A leucine lies exposed on a beta strand of the target, an H-type small acid-soluble spore protein from Bacillaceae, with hydrophobic and charged side chains gathered around it. The binder is a 121-residue nanobody. Every structure and every effect on binding described here is computed, and none is measured.

Target sequence: MSQYKKVSTCCGSTIKEDKTCDCPCQLIIALFNLLYRVDAGVTRVLYNGRPVGLHGAVDYEDGGTATVKFTENGIEQTIIVDSANDNVLYSFENVTKIEVTCVGDTCVGSVGVNGMTEPCR

Starting nanobody: EVKLVESGGGLVQPGGSLRLSCAASGRNIGFYDMGWYRQTPGKQRDLVAGITQFNPINYGDSVKGRFTISRDNTKNTVYLQMNSLKPEDTAVYYCAAYRRFYGEPDPEEYWGQGTQVTVSS

Folding the sequences together gives this model.
């Protein structure tokens, strides 16, 4: 069950809503995990879709080394988690894809999302 | 795998209090959504309280304001503080751990053996 609220805070206390309001990207507060269990040598796609800002942490639970790639504005951003580096914070805008590749033993972990942003103009 | 062992049940007078504990072993409960359920003979298990991996909490309507769920990940233990107990709270109370991996049809689900709570004069 997810619940989110879209709030327009267009530019202050005296709001005159119109099509020319130049507000920042809208924040949608969302809390969920994309739990992965990926065998060694396998790549699993966790997200492939419209651009979205994602902010959270990649977590290691068990297994080998997991390489998590976020495609941000068409460029791969890489986060690596393992037993020694088991929690890595991230903050990316305009993400269209998330992939997990595992090396060693079956990788278990999550890509956690604490907040989402709509694409900026 | 996760093993769950409940304790703290017993006989208590109406209006009294009990604190249930659910000790987990095998994996850290921080990777799971945790819950307390209760069951009377001949009925399905009903949700009493749930606490997600991220700590959002929900309660069954009949226990709101009287019961409190909490967890201590460092002790790998979930608690249920039950106050203002009523005869209708009499049941076997079960601890459960849940999670679902992305792309897998079945959730990972573990249950304890249960602890009896009896509220009677």
């Amino acid at each position: 069950m997810s619940q989110y609220k879209k709030v327009s805070t267009c530019c202050g206390s005296t709001i005159k809503e119109d099509k020319t309001c130049d507000c920042p990207c809208q924040l949608i507060i969302a809390l969920f995990n994309l739990l992965y269990r990926v065998d060694a040598g396998v790549t699993r796609v966790l997200y492939n879709g419209r651009p979205v800002g994602l902010h959270g942490a990649v977590d290691y639970e068990d297994g080998g080394t997991a390489t998590v790639k976020f495609t941000e504005n068409g460029i791969e951003q890489t986060i690596i988690v393992d037993s020694a580096n088991d929690n890595v914070l991230y903050s990316f805008e305009n993400v269209t894809k998330i992939e997990v590749t595992c090396v060693g033993d079956t990788c278990v972990g999550s890509v956690g999302v604490n907040g989402m942003t709509e694409p900026c103009r | 795998e996760v093993k769950l062992v409940e304790s703290g049940g017993g006989l208590v007078q109406p209006g009294g209090s009990l604190r249930l504990s659910c000790a987990a072993s095998g994996r850290n409960i921080g990777f799971y959504d945790m819950g307390w359920y209760r069951q009377t003979p001949g009925k399905q298990r009903d949700l009493v309280a749930g606490i997600t991996q991220f700590n959002p909490i929900n309660y069954g309507d009949s226990v709101k304001g009287r019961f409190t769920i909490s967890r201590d990940n460092t002790k790998n233990t979930v608690y249920l503080q039950m106050n203002s107990l009523k005869p209708e709270d009499t049941a076997v109370y079960y601890c459960a751990a849940y999670r679902r991996f992305y792309g897998e049809p079945d959730p990972e689900e573990y249950w304890g053996q249960g602890t009896q709570v009896t509220v009677s004069s």

Numbering is sequential along each chain, which makes that leucine Leu35. In the nanobody's CDR3 loop, Arg99 and Phe101 rest against it, Tyr102 hydrogen-bonds to its backbone, and Glu104 pairs with target Arg37. CDR2 meets target Leu31 to Asn33, while CDR1 faces target Glu61 and Asp62. Each variant mutates the incumbent, the best nanobody so far, and is compared with it.

The mutation p.Phe54Leu, in CDR2, is predicted to be advantageous. Leucine lies against target Leu31, Phe32 and Asn33, just as phenylalanine does. The unchanged partners leave the gain unexplained, although a smaller aliphatic group may fit this surface more easily than a ring. This variant becomes the incumbent.

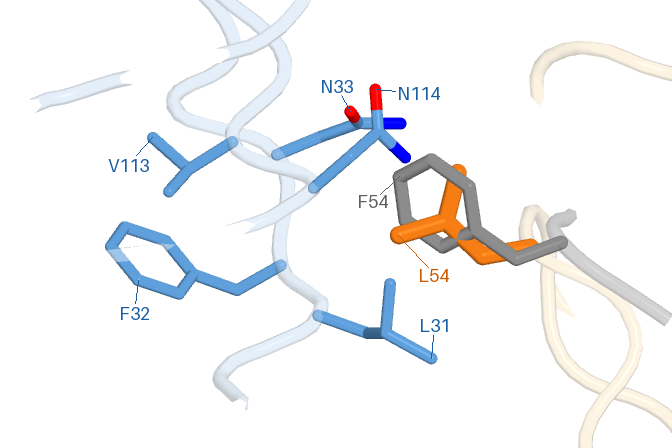
The p.Phe54Leu site with target Leu31, Phe32 and Asn33, showing the old side chain in gray, the new one in orange and target residues in blue. Here and below, any dashes link polar atoms that lie close in one sampled model; the text follows the consensus of the predictions, so the two can differ.

In CDR3, p.Arg99Thr is predicted to be severely damaging. Arginine leans on target Leu35 and forms a salt bridge with target Glu61, combining a long hydrocarbon stem with a charged tip. Short, neutral threonine probably cannot fill that double role, and the variant has no reliable placement on the target.

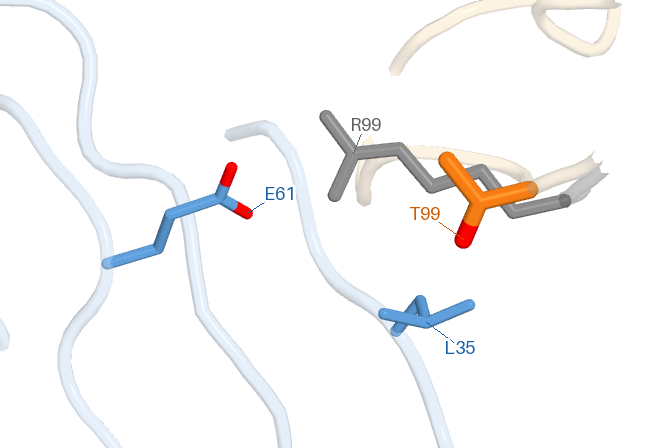
The p.Arg99Thr variant laid onto the incumbent's pose, beside target Leu35 and Glu61.

One residue along, p.Arg100Thr is predicted to be tolerated, with essentially no change. Either residue only grazes target Leu35, so this arginine appears to contribute far less than its neighbour. The incumbent stays.

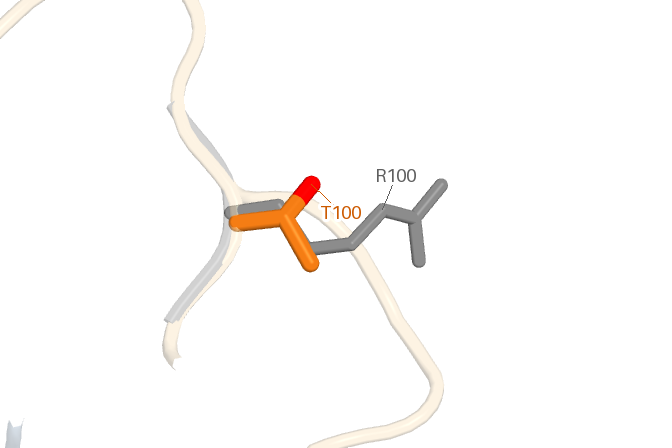
A view of p.Arg100Thr, with no target residue near enough to be drawn.

The CDR3 mutation p.Phe101Glu is predicted to be damaging. The phenyl ring nestles among target Leu35, Tyr36, Arg37 and Val108, whereas the glutamate variant yields no dependable bound arrangement. Placing a carboxylate on this largely nonpolar patch presumably costs more in lost hydration than Arg37 can repay.

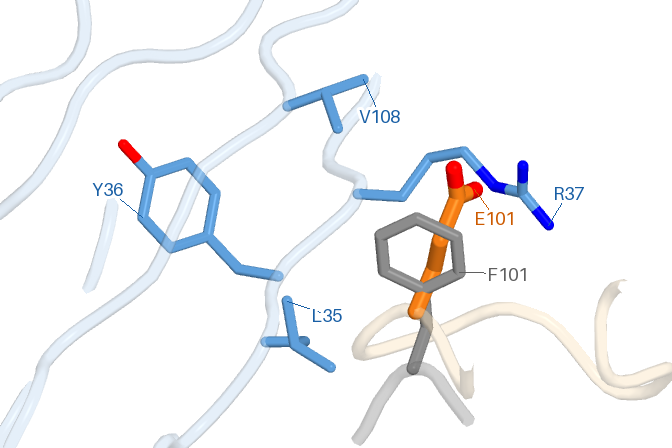
The p.Phe101Glu variant superposed on the incumbent, with target Leu35, Tyr36, Arg37 and Val108.

Also in CDR3, p.Tyr102Ile is predicted to be advantageous. Isoleucine preserves the main-chain hydrogen bond with target Leu35 and the contact with target Leu46, but gives up a hydrogen bond to the Leu46 backbone. It adds packing against target Leu34, and its own backbone bonds to target Arg44. A branched aliphatic group seems well suited to the two leucines, and Ile102 is carried forward.

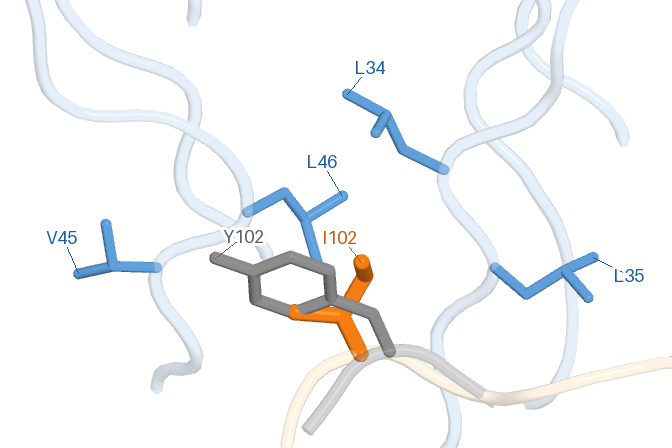
The p.Tyr102Ile site with target Leu34, Leu35, Val45 and Leu46.

Together, p.Pro56Trp + p.Phe101Glu are predicted to be severely damaging. In the incumbent, Pro56 of CDR2 touches target Leu31 and Phe101 covers the patch around target Tyr36. The variant cannot be positioned with confidence. Glutamate at 101 is already unfavorable alone, so the share due to the bulky tryptophan is uncertain.

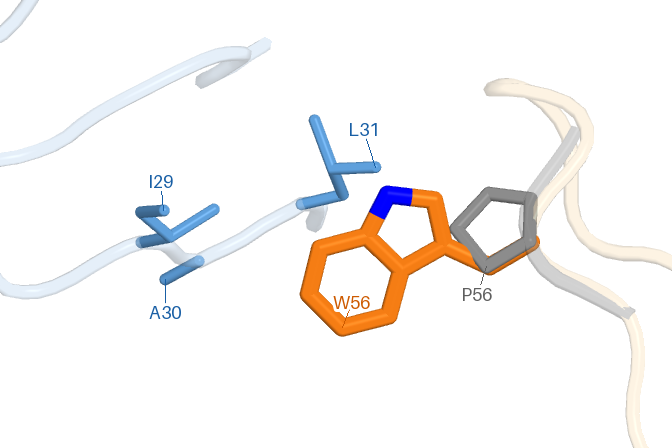
The p.Pro56Trp mutation on the incumbent's pose, near target Ile29, Ala30 and Leu31.

For p.Leu54Phe + p.Arg99Asp, the predicted effect is strongly damaging. No trustworthy complex emerges. The first mutation returns the less favored ring to the surface around target Phe32. The second puts a negative charge where arginine pairs with target Glu61, plausibly turning attraction into repulsion, though the two effects are not separated.

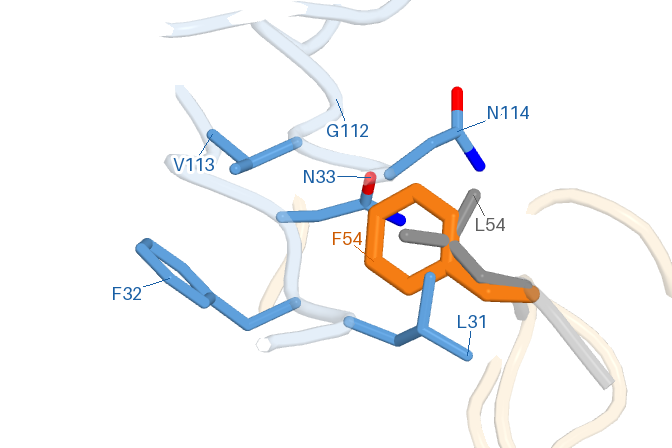
The p.Leu54Phe mutation overlaid on the incumbent, with target Leu31, Phe32 and Asn33.

The single mutation p.Arg99Met is predicted to be damaging. Methionine loses the bridge to target Glu61 and only brushes target Leu35. The nanobody shifts, and CDR2 loses contacts with target Leu31 and Asn33. CDR1 gains some with target Asp59 and Glu61, but its Arg27 approaches the like-charged target Arg37. A long nonpolar chain is apparently no substitute for arginine.

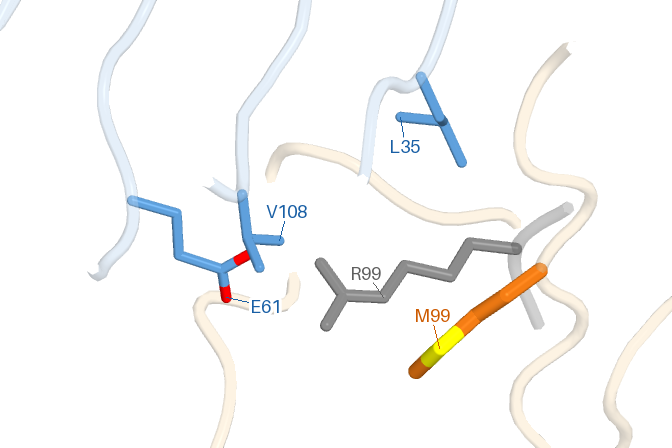
The p.Arg99Met site with target Leu35, Glu61 and Val108.

The variant p.Phe101Pro is predicted to be severely damaging. Its position on the target is unresolved. Proline offers no broad aromatic face to cover target Leu35, Tyr36, Arg37 and Val108, and its constrained backbone may also disturb the main-chain hydrogen bonds of binder residue 102.

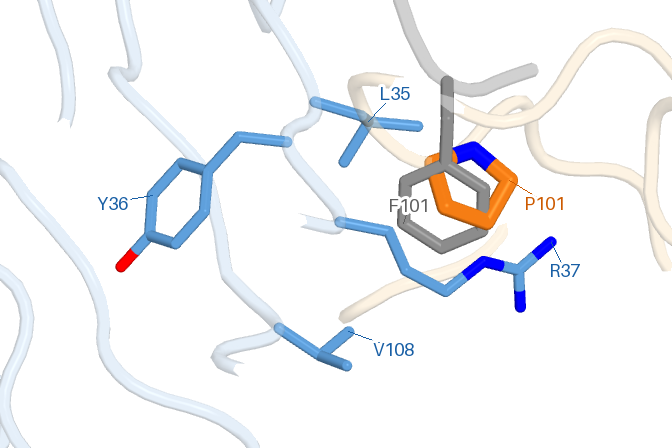
The p.Phe101Pro variant laid onto the incumbent's pose, among target Leu35, Tyr36, Arg37 and Val108.

Shortening two side chains with p.Gln53Asn + p.Ile102Val is predicted to be tolerated, without net gain. In CDR2, asparagine keeps the hydrogen bond to target Asn33 but loses glutamine's packing against it. Valine retains all of isoleucine's partners, and binder Phe31 picks up target Tyr60. The incumbent is unchanged.

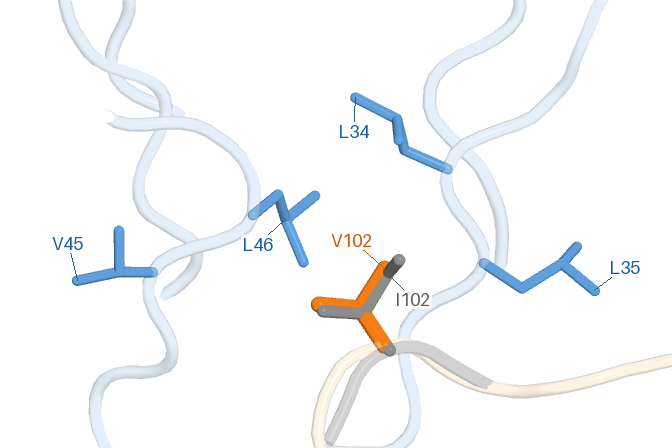
The p.Ile102Val site with target Leu34, Leu35, Val45 and Leu46.

The pair p.Gly30Lys + p.Leu54Val is predicted to be advantageous. In CDR1, where glycine has no persistent partner, lysine forms a salt bridge with target Asp59. Valine holds on to target Leu31 and Phe32 while releasing Asn33, and binder Gln53 now reaches target Leu35. Better charge pairing is a plausible cause, but neither mutation is examined alone. Both enter the incumbent.

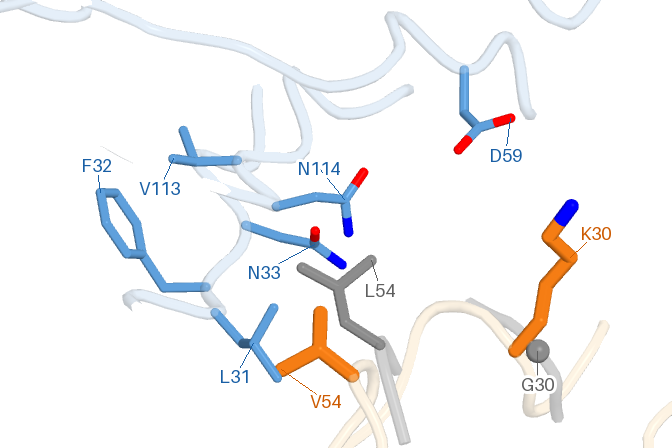
The p.Gly30Lys + p.Leu54Val sites with target Asp59, Leu31, Phe32 and Asn33.

With p.Phe31Leu + p.Phe101Val, the change is predicted to be severely damaging. The incumbent's Phe31, in CDR1, lies against target Glu61, and its Phe101 spans the patch from target Leu35 to Val108. Without these rings, no convincing complex is obtained. Smaller hydrophobic groups may cover too little surface, although either mutation could be responsible.

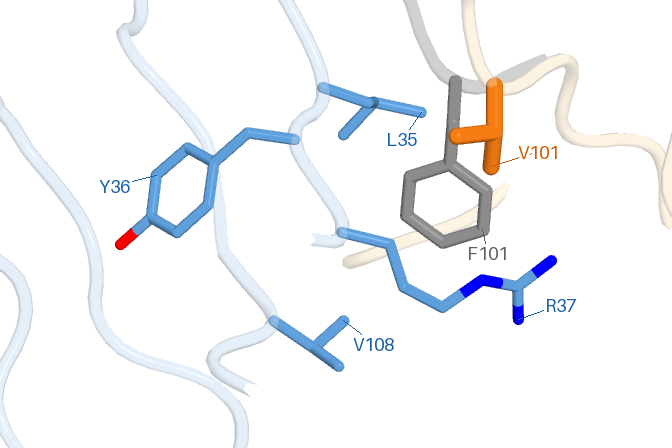
The p.Phe101Val mutation on the incumbent's pose, with target Leu35, Tyr36, Arg37 and Val108.

The combination p.Pro56Ile + p.Ile102Val is predicted to be advantageous. Pro56 has no lasting contact in this incumbent, and isoleucine only just reaches target Leu31. Valine at 102 preserves the packing against target Leu34 and Leu46 and the backbone bonds to target Leu35 and Arg44. Such small differences do not explain the gain or assign it to either mutation. Both are carried forward.

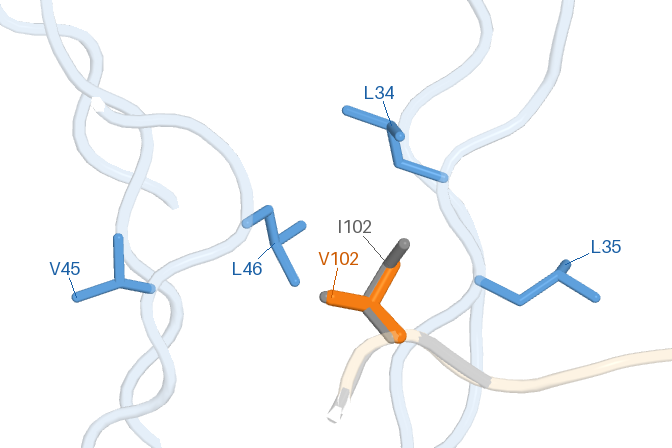
A view of p.Ile102Val beside target Leu34, Leu35, Val45 and Leu46.

Replacing two arginines through p.Arg27Ser + p.Arg99Lys is predicted to be strongly damaging. In CDR1, Arg27 bridges to both target Glu61 and Asp62, whereas serine only hydrogen-bonds to Glu61. Lysine at 99 keeps arginine's contacts with target Leu35 and Glu61. This points toward the lost CDR1 salt bridges, but does not establish that lysine is harmless.

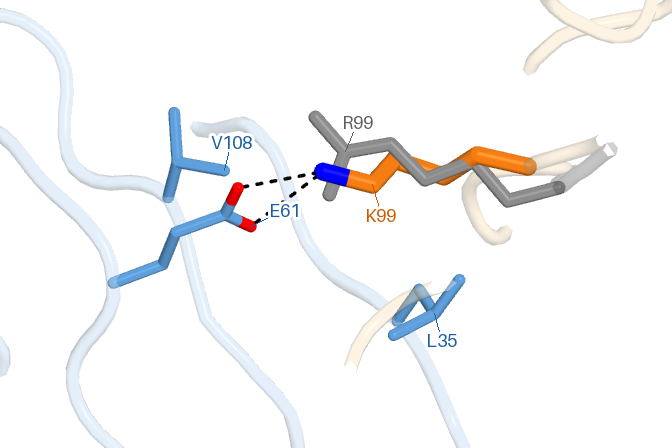
The p.Arg99Lys site with target Leu35, Glu61 and Val108.

In CDR3, p.Phe101Tyr + p.Val102Leu is predicted to be severely damaging. Tyrosine meets the same target residues as phenylalanine. Leucine keeps the backbone bonds and the contact with target Leu46 but loses target Leu34. The contacts hardly account for so large a penalty, which may reflect an awkwardly placed hydroxyl, leucine's different branching, or both.

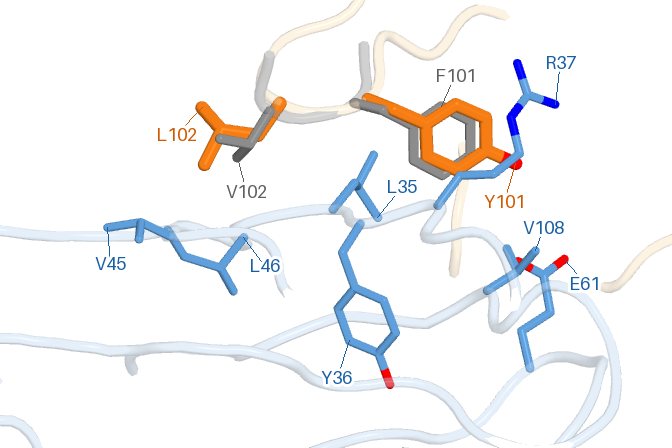
The p.Phe101Tyr + p.Val102Leu sites with target Leu35, Tyr36, Arg37, Leu46 and Val108.

In CDR2, p.Ile56Phe is predicted to be tolerated and effectively neutral. The ring turns a glancing touch on target Leu31 into fuller packing, yet the extra contact seems to be worth little here. The incumbent keeps Ile56.

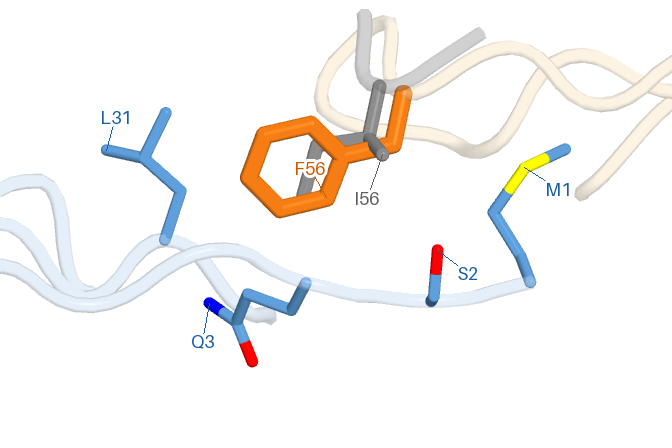
The p.Ile56Phe site with target Met1, Ser2, Gln3 and Leu31.

The mutation p.Arg99Tyr is predicted to be strongly damaging. Tyrosine scarcely meets target Leu35 and cannot form the salt bridge with target Glu61. Binder Asn28 gains contacts with that glutamate, but binder Arg27 loses target Asp62 and nears target Arg37, while CDR2 gives up packing on target Phe32 and Leu35. As with methionine, the spreading changes suggest that Arg99 helps hold the other loops in register.

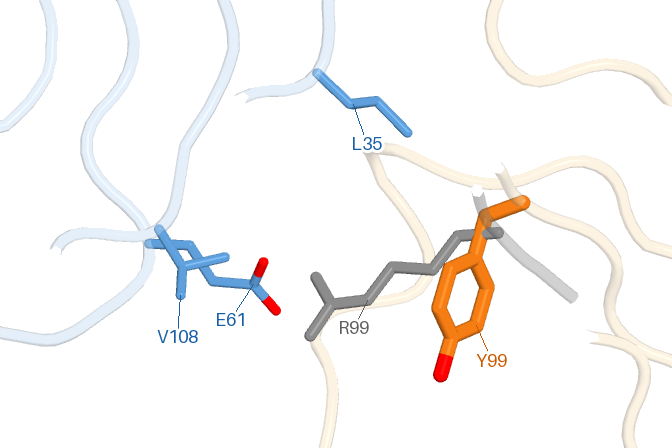
The p.Arg99Tyr site with target Leu35, Glu61 and Val108.

The best design overall carries p.Gly30Lys + p.Phe54Val + p.Pro56Ile + p.Tyr102Val relative to the start. It is predicted to bind far better than the starting nanobody, and its interface is modelled with moderate confidence.

Final nanobody: EVKLVESGGGLVQPGGSLRLSCAASGRNIKFYDMGWYRQTPGKQRDLVAGITQVNIINYGDSVKGRFTISRDNTKNTVYLQMNSLKPEDTAVYYCAAYRRFVGEPDPEEYWGQGTQVTVSS

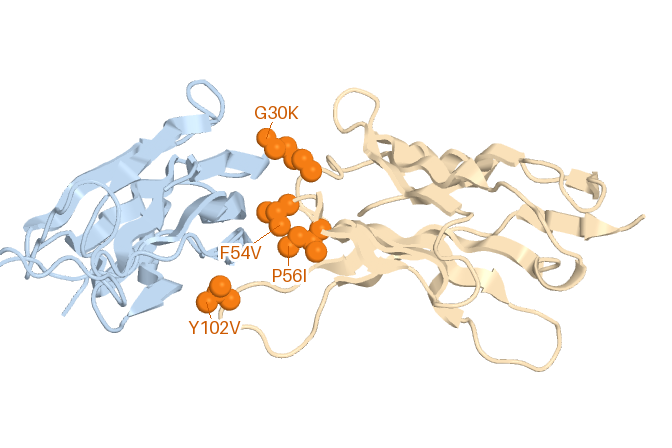
The whole final complex, with the target in pale blue, the nanobody in pale orange and the side chains that differ from the start as orange spheres.

The predictions favor a binder whose CDR3 closes around target Leu35. Arginine at binder position 99 rests on that leucine while reaching target Glu61, and phenylalanine at 101 covers the adjoining patch of target Tyr36, Arg37 and Val108. At 102, a beta-branched valine or isoleucine fits target Leu34 and Leu46 while its backbone bonds to the target.

Around this core, the favored design matches charges. Its Arg27 and Lys30 face target Asp59, Glu61 and Asp62, with its Phe31 packed alongside, and its Glu104 and Glu108 pair with target Arg37. In CDR2, an amide at 53 suits target Asn33, and a modest aliphatic group at 54 suits target Leu31 and Phe32. Binder positions 56 and 100 allow some latitude.

The predictions argue against threonine, methionine or tyrosine at 99 and against glutamate or proline at 101. On the less direct evidence of paired mutations, they also discourage aspartate at 99, removing the charge at 27, shrinking the rings at 31 and 101, and combining tyrosine at 101 with leucine at 102.